# Shaping a minibinder against a pentapeptide repeat protein

The target is a pentapeptide repeat-containing protein from Actinomycetota, possibly a single domain of it.

Target sequence: MKFGDVRFYEGREMANKEHLKVLKKGVKAWNEWRCGDMNLKPDFSGHDFEGMDLTYVNWMVADLSGCDLSGCCLKQAYMTHANLSNANLRGASIHRADMRNANLVNADFTGADIFEGIFARAVLHQTKFTGANLRESIWIGAFMNEVDFTDCDLTGADFTSAKRSGLITDGAIGCQ

Its binding site consists mostly of loops and mixes aromatic, aliphatic and charged side chains. A 63-residue minibinder meets it with two helices.

Starting binder sequence: MSEEEREKLEEDYDEKLQKLDKKLQKVRLKRDEISPETFEKKKKKVKKEKKKLDLELEKALSK

The binder's first helix lies along target Y56, M60 and Y78, its second passes target I140, D158 and K163, and both reach target R100 and R121. All structures here, and all verdicts on whether binding improves, weakens or holds, are computed rather than measured.

Every mutation is in the binder. Each mutant is built from and compared with the template, the best design so far, and its mutations are carried forward only if it becomes the new template.

## The two ends of the interface

What happens with L to E at position 57?

The mutation is predicted to be severely damaging. In the second helix, binder L57 rests against target R121, whereas the mutant cannot be placed reliably on the target. Glutamate might seem a natural partner for arginine, but the result suggests that nonpolar packing matters more here than an added charge.

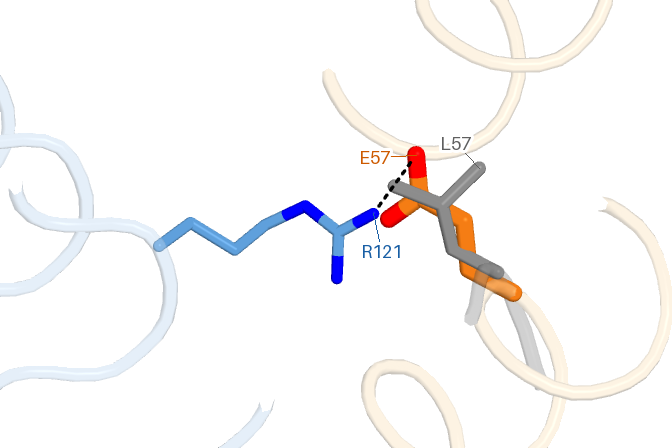
L to E at position 57 beside target R121, with the old side chain in gray, the new one in orange and the target's residues in blue. Here and below, any dashes link polar atoms that lie close in one sampled model; some don't hold up in repeat predictions, and the text doesn't count them.

How does R to K at position 31 fare?

It is predicted to be tolerated, ranking about level with the template, which stays. Either long, positive side chain lies against target Y56 from the first helix. Binder Y13 loses its hydrogen bond to target N101 at no evident cost.

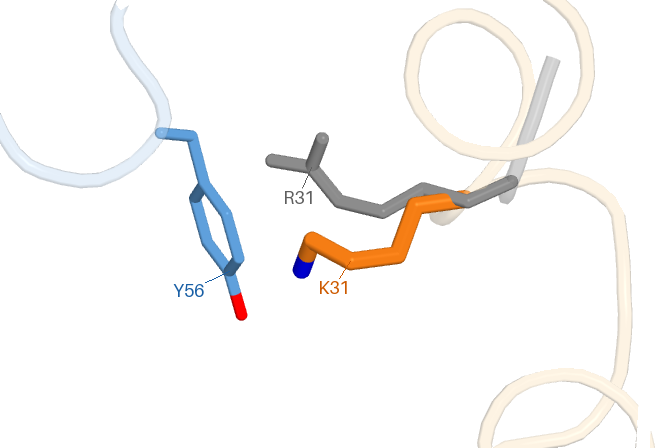
R to K at position 31, with target Y56.

## Along the first helix

What comes of combining L to N at position 17, Q to D at position 25 and L to A at position 29?

This mutant ranks far lower. In the template, binder L17 contacts target R100, binder Q25 meets target M38, N58 and Y78, and binder L29 leans on the target helix bearing N31, E32 and C35. No dependable bound arrangement emerges for the mutant. Smaller or more polar side chains plausibly remove too much packing, though no single mutation can be blamed.

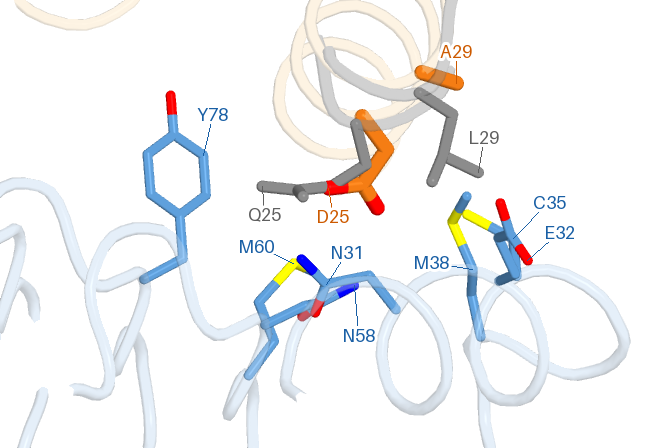
Q to D at position 25 and L to A at position 29, overlaid on the template's pose near target N31, E32, C35, M38, N58 and Y78.

Where does R to Y at position 28 rank?

It ranks higher and becomes the template. Binder R28 lay against target Y56 and Y78 and hydrogen-bonded to the backbone of target Y56 and Q76. The tyrosine instead packs with target N31 and Y56, suggesting that a ring suits this partly aromatic patch.

Elsewhere, binder F39 and K43 gain contacts with target Y56, and binder K47 forms a salt bridge with target E116. Binder R31 lets go of target Y56, and binder Y13 of target N101.

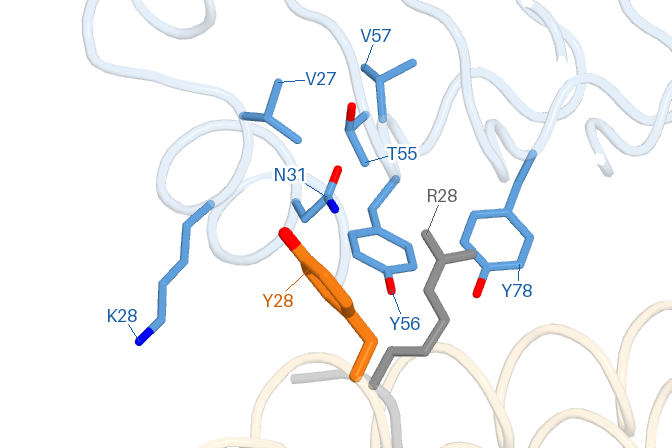
R to Y at position 28, with target N31, Y56 and Y78.

## The center, around target Y78 and R100

What is the effect of Q to M at position 25, R to K at position 31 and K to M at position 50?

The mutant is inferior by the score. Binder M25 touches target N58 and Y78 as the glutamine did, and binder K31 reaches target Y56. Binder M50 gives up lysine's salt bridge with target D98 and lies against target Y78 and R100. Binder Y28 loses target N31, and binder K43 its hydrogen bond to target Y56. These losses may contribute, but the mutations' effects cannot be separated.

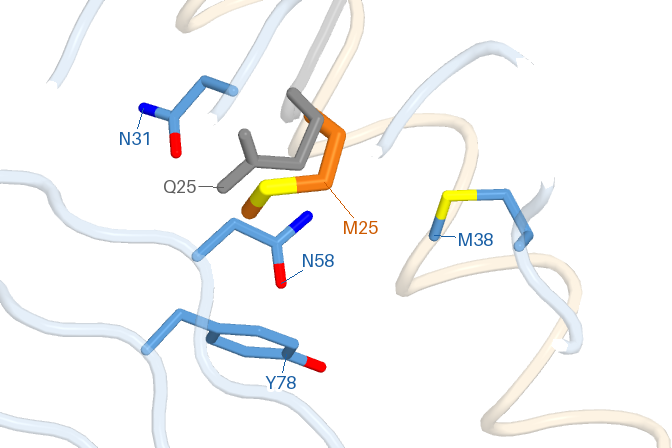
Q to M at position 25, with target N31, M38, N58 and Y78.

How about L to F at position 29, K to Q at position 50 and L to F at position 57?

Together they are predicted to be very harmful, and the modelled complex becomes unreliable. Binder L29 had fitted against target N31, E32 and C35, and binder L57 against target R121. Phenylalanine may be too bulky at either place, while glutamine cannot reproduce the salt bridge from binder K50 to target D98.

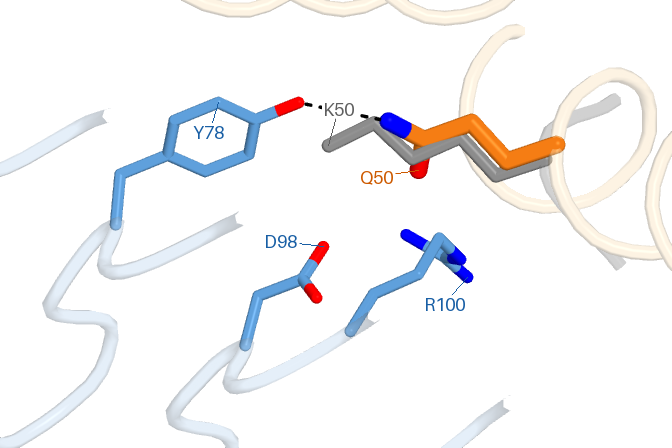
K to Q at position 50, with target Y78, D98 and R100.

What follows from L to M at position 24, K to T at position 43 and K to M at position 50?

This mutant is far superior by the score, and all three mutations enter the template. Binder M24 keeps the leucine's contact with target Y78. Binder T43 only grazes target Q76, where lysine hydrogen-bonded to target Y56 and Q76. Binder M50 settles against target Y78 and R100, losing the salt bridge with target D98 but also removing a positive charge from beside that arginine.

Binder D21 gains a hydrogen bond to target Y78, and binder Y28 one to the backbone of target Q76, while binder E10 and D14 lose polar contacts. Relief of charge repulsion may help, but M50 also appeared in a lower-ranking mutant, so the credit belongs to the combination.

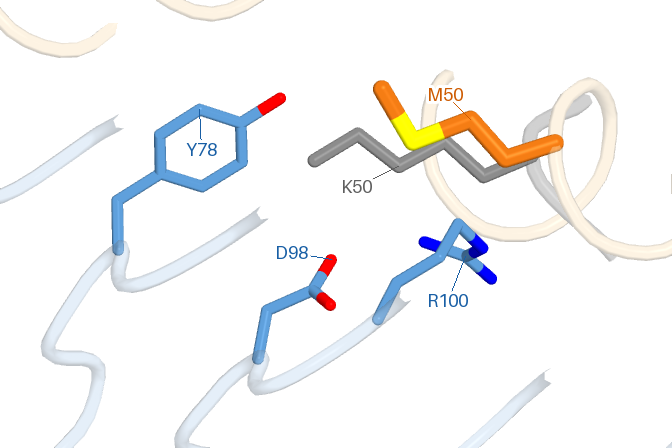
K to M at position 50, with target Y78, D98 and R100.

## The flanks and the loop bearing target H81

How do E to M at position 10, K to R at position 22 and L to V at position 61 fare together?

The mutant ranks lower. Binder M10 packs against target R121, which the glutamate only brushed, and binder R22 keeps the lysine's contact with target M38. Binder V61 loses the leucine's faint contact with target R121. These modest shifts do not clearly explain the decline.

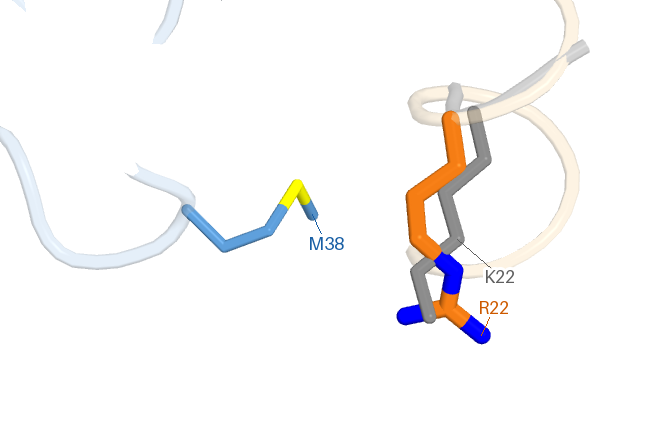
K to R at position 22, with target M38.

What results from R to A at position 6, D to Q at position 14 and Q to M at position 25?

The set is predicted to be harmless but brings no gain, so the template stands. Position 6 has no lasting target contact either way. Binder Q14 gains a hydrogen bond to target H81, while binder M25 keeps contact with target M38 and M60 but loses the hydrogen bond to target N58. Gains and losses may offset each other.

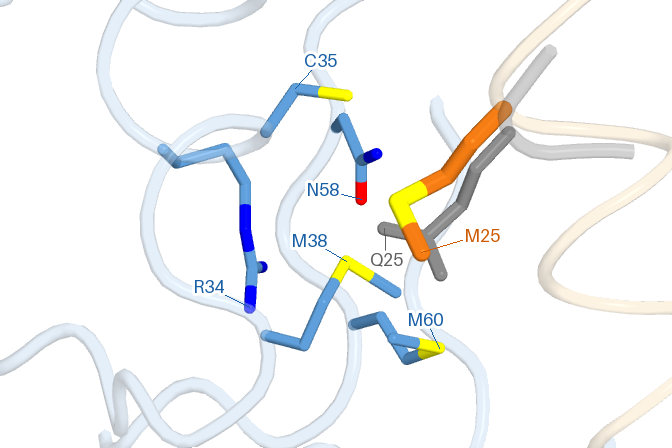
Q to M at position 25, with target M38, N58 and M60.

What does D to E at position 21 do?

It is predicted to be advantageous and joins the template. Binder D21, in the first helix, touched target M60 and hydrogen-bonded to target Y78. Glutamate keeps the former contact and bonds instead to target T80 and H81. Since the charge is unchanged, the extra methylene probably helps by bringing the carboxylate within reach of both polar partners.

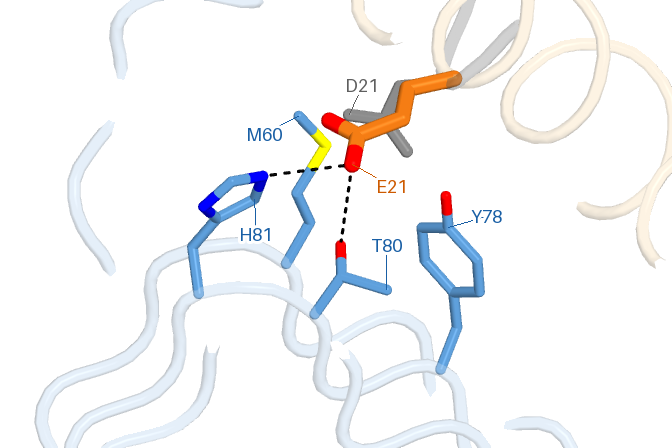
D to E at position 21, with target M60, Y78, T80 and H81.

## Around target Y56

Where do R to K at position 31, K to R at position 41 and K to A at position 59 leave the design?

It is far inferior by the score. Binder K31 lies against target Y56 as arginine did, and positions 41 and 59 have no persistent target contact before or after. Farther away, binder Q25 loses its hydrogen bond to target N58 and its packing with target M60, so the cost may be indirect.

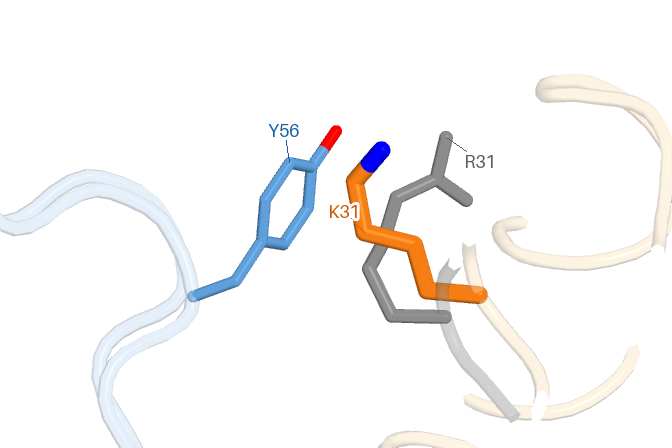
R to K at position 31, next to target Y56.

And R to K at position 31 alone, on the current template?

This mutant ranks far lower too, so the mutations at positions 41 and 59 are not needed for a steep drop. Contact with target Y56 persists, but binder Q25 again leaves target M60, even as binder E10 and Y13 gain polar contacts. The contacts hardly account for so large an effect. The same mutation was tolerated in the starting design, which shows how much a conservative change can depend on the surrounding sequence.

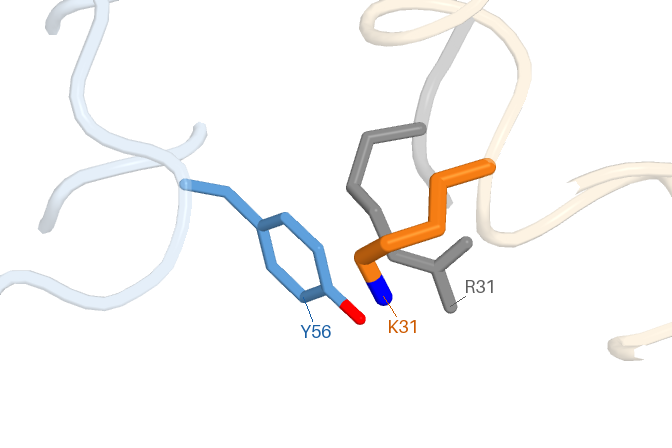
R to K at position 31, shown with target Y56.

What is the outcome of F to Y at position 39?

The added hydroxyl is predicted to be highly damaging. Binder F39, in the second helix, contacts target Y56 and Q76, and tyrosine retains only the first. Binder E21 trades its bond to target H81 for one to target Y78, while binder M24 and Q25 lose their packing with target Y78 and M60, respectively. Accommodating the hydroxyl may shift the binder across the site.

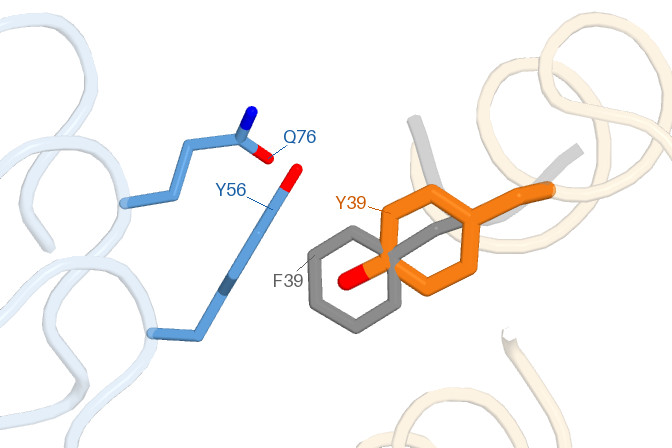
F to Y at position 39, with target Y56 and Q76.

## Across both helices

What happens with L to Y at position 17, M to S at position 24 and D to E at position 54?

The mutant ranks much lower and has no trustworthy placement on the target. Binder L17 and D54 had both contacted target R100, the aspartate forming a salt bridge and also touching target I140, while binder M24 lay against target Y78. Crowding at the arginine and lost packing at the tyrosine are both possible causes.

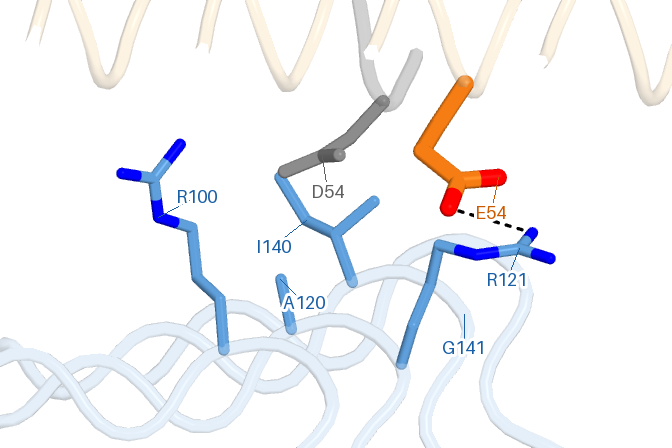
D to E at position 54, with target R100, A120 and I140.

How does a mutant with P to D at position 36, F to L at position 39 and L to F at position 61 compare?

By the score, it is greatly inferior. Binder D36 loses proline's light touch on target Y56, binder L39 keeps target Y56 but not Q76, and binder F61 skims target R121 as leucine did. Binder Q25 also parts from target M60. Both replacements of binder F39 lose target Q76, hinting that the phenylalanine's shape matters, although this mutant does not isolate it.

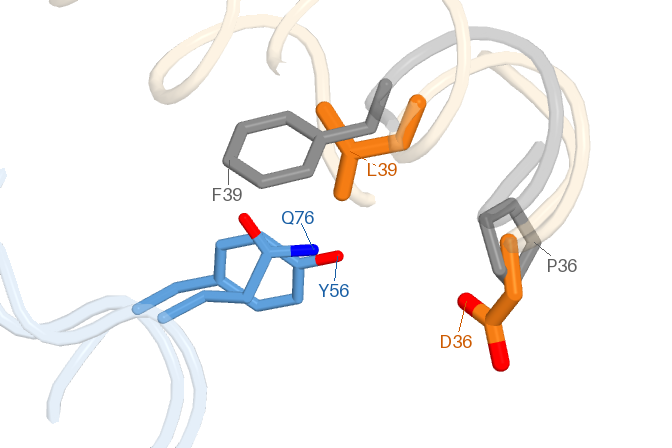
F to L at position 39 and P to D at position 36, with target Y56 and Q76.

## Near target N58, H81 and K163

What comes of Q to F at position 25?

It is predicted to be strongly harmful. Binder Q25 hydrogen-bonds to target N58 and touches target M60. Phenylalanine spreads over target M38, N58, M60 and Y78 without that bond, and binder F39 loses target Q76. Methionine also lacked the bond in a tolerated combination, so the ring's rigid bulk may be the greater problem.

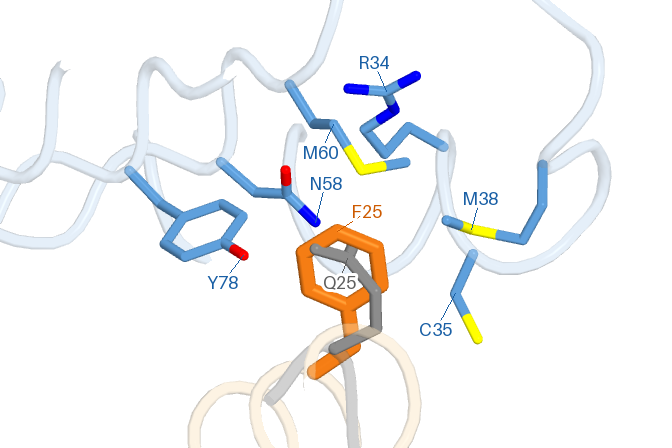
Q to F at position 25, with target M38, N58, M60 and Y78.

How does D to Q at position 14 fare by itself?

It ranks about the same and is not kept. Binder D14 has no stable target partner, and glutamine only brushes target H81 and N101. This first-helix position seems to contribute little with either side chain.

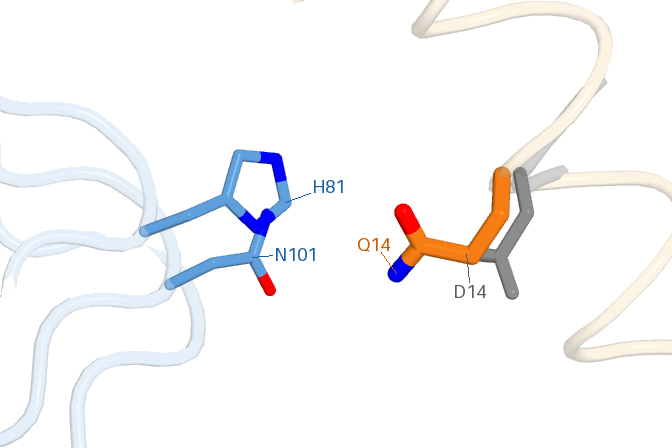
D to Q at position 14, with target H81 and N101.

What is the effect of E to D at position 58?

The mutation is predicted to be damaging. Binder E58, late in the second helix, forms salt bridges with target R121 and K163 and rests on target G141 and S161. Aspartate holds only target S161, adding a hydrogen bond there. It appears too short to reach the two positive partners.

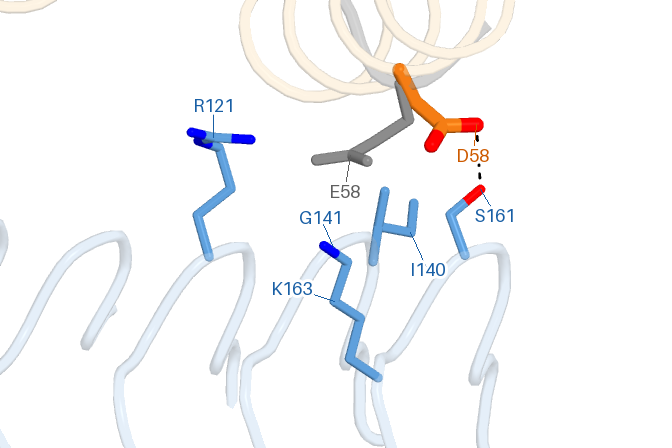
E to D at position 58, with target R121, G141, S161 and K163.

## What this target wants from a binder

The best design overall carries D to E at position 21, L to M at position 24, R to Y at position 28, K to T at position 43 and K to M at position 50. It ranks far higher than the start, and its interface is predicted with confidence.

Final binder sequence: MSEEEREKLEEDYDEKLQKLEKKMQKVYLKRDEISPETFEKKTKKVKKEMKKLDLELEKALSK

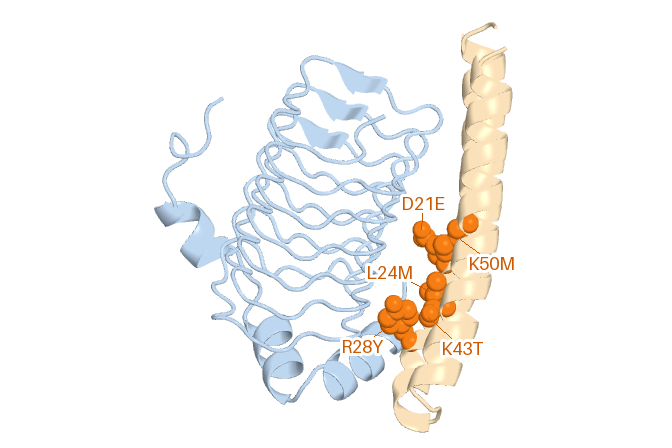
The whole final complex, with the target in pale blue, the binder in pale orange and the side chains that differ from the start as orange spheres.

On the first helix, the predictions favor glutamate at position 21 to reach target T80 and H81, glutamine at 25 for target N58 and M60, and tyrosine at 28 against target Y56 and Y78. In this setting they also prefer arginine at 31 and, on the second helix, phenylalanine at 39, both beside target Y56.

At the center, they favor methionines at positions 24 and 50, against target Y78 and R100, as a set with threonine at 43. Farther along, they prefer leucine at 57 against target R121 and glutamate at 58 to pair with target R121 and K163. Binder L17, L29, K51, D54 and L55 supply further packing and salt bridges, though none was tested alone.

The predictions argue against a negative charge at position 57, a shorter acid at 58, a bulky ring at 25, a hydroxyl on the ring at 39 and, in the final design, lysine at 31.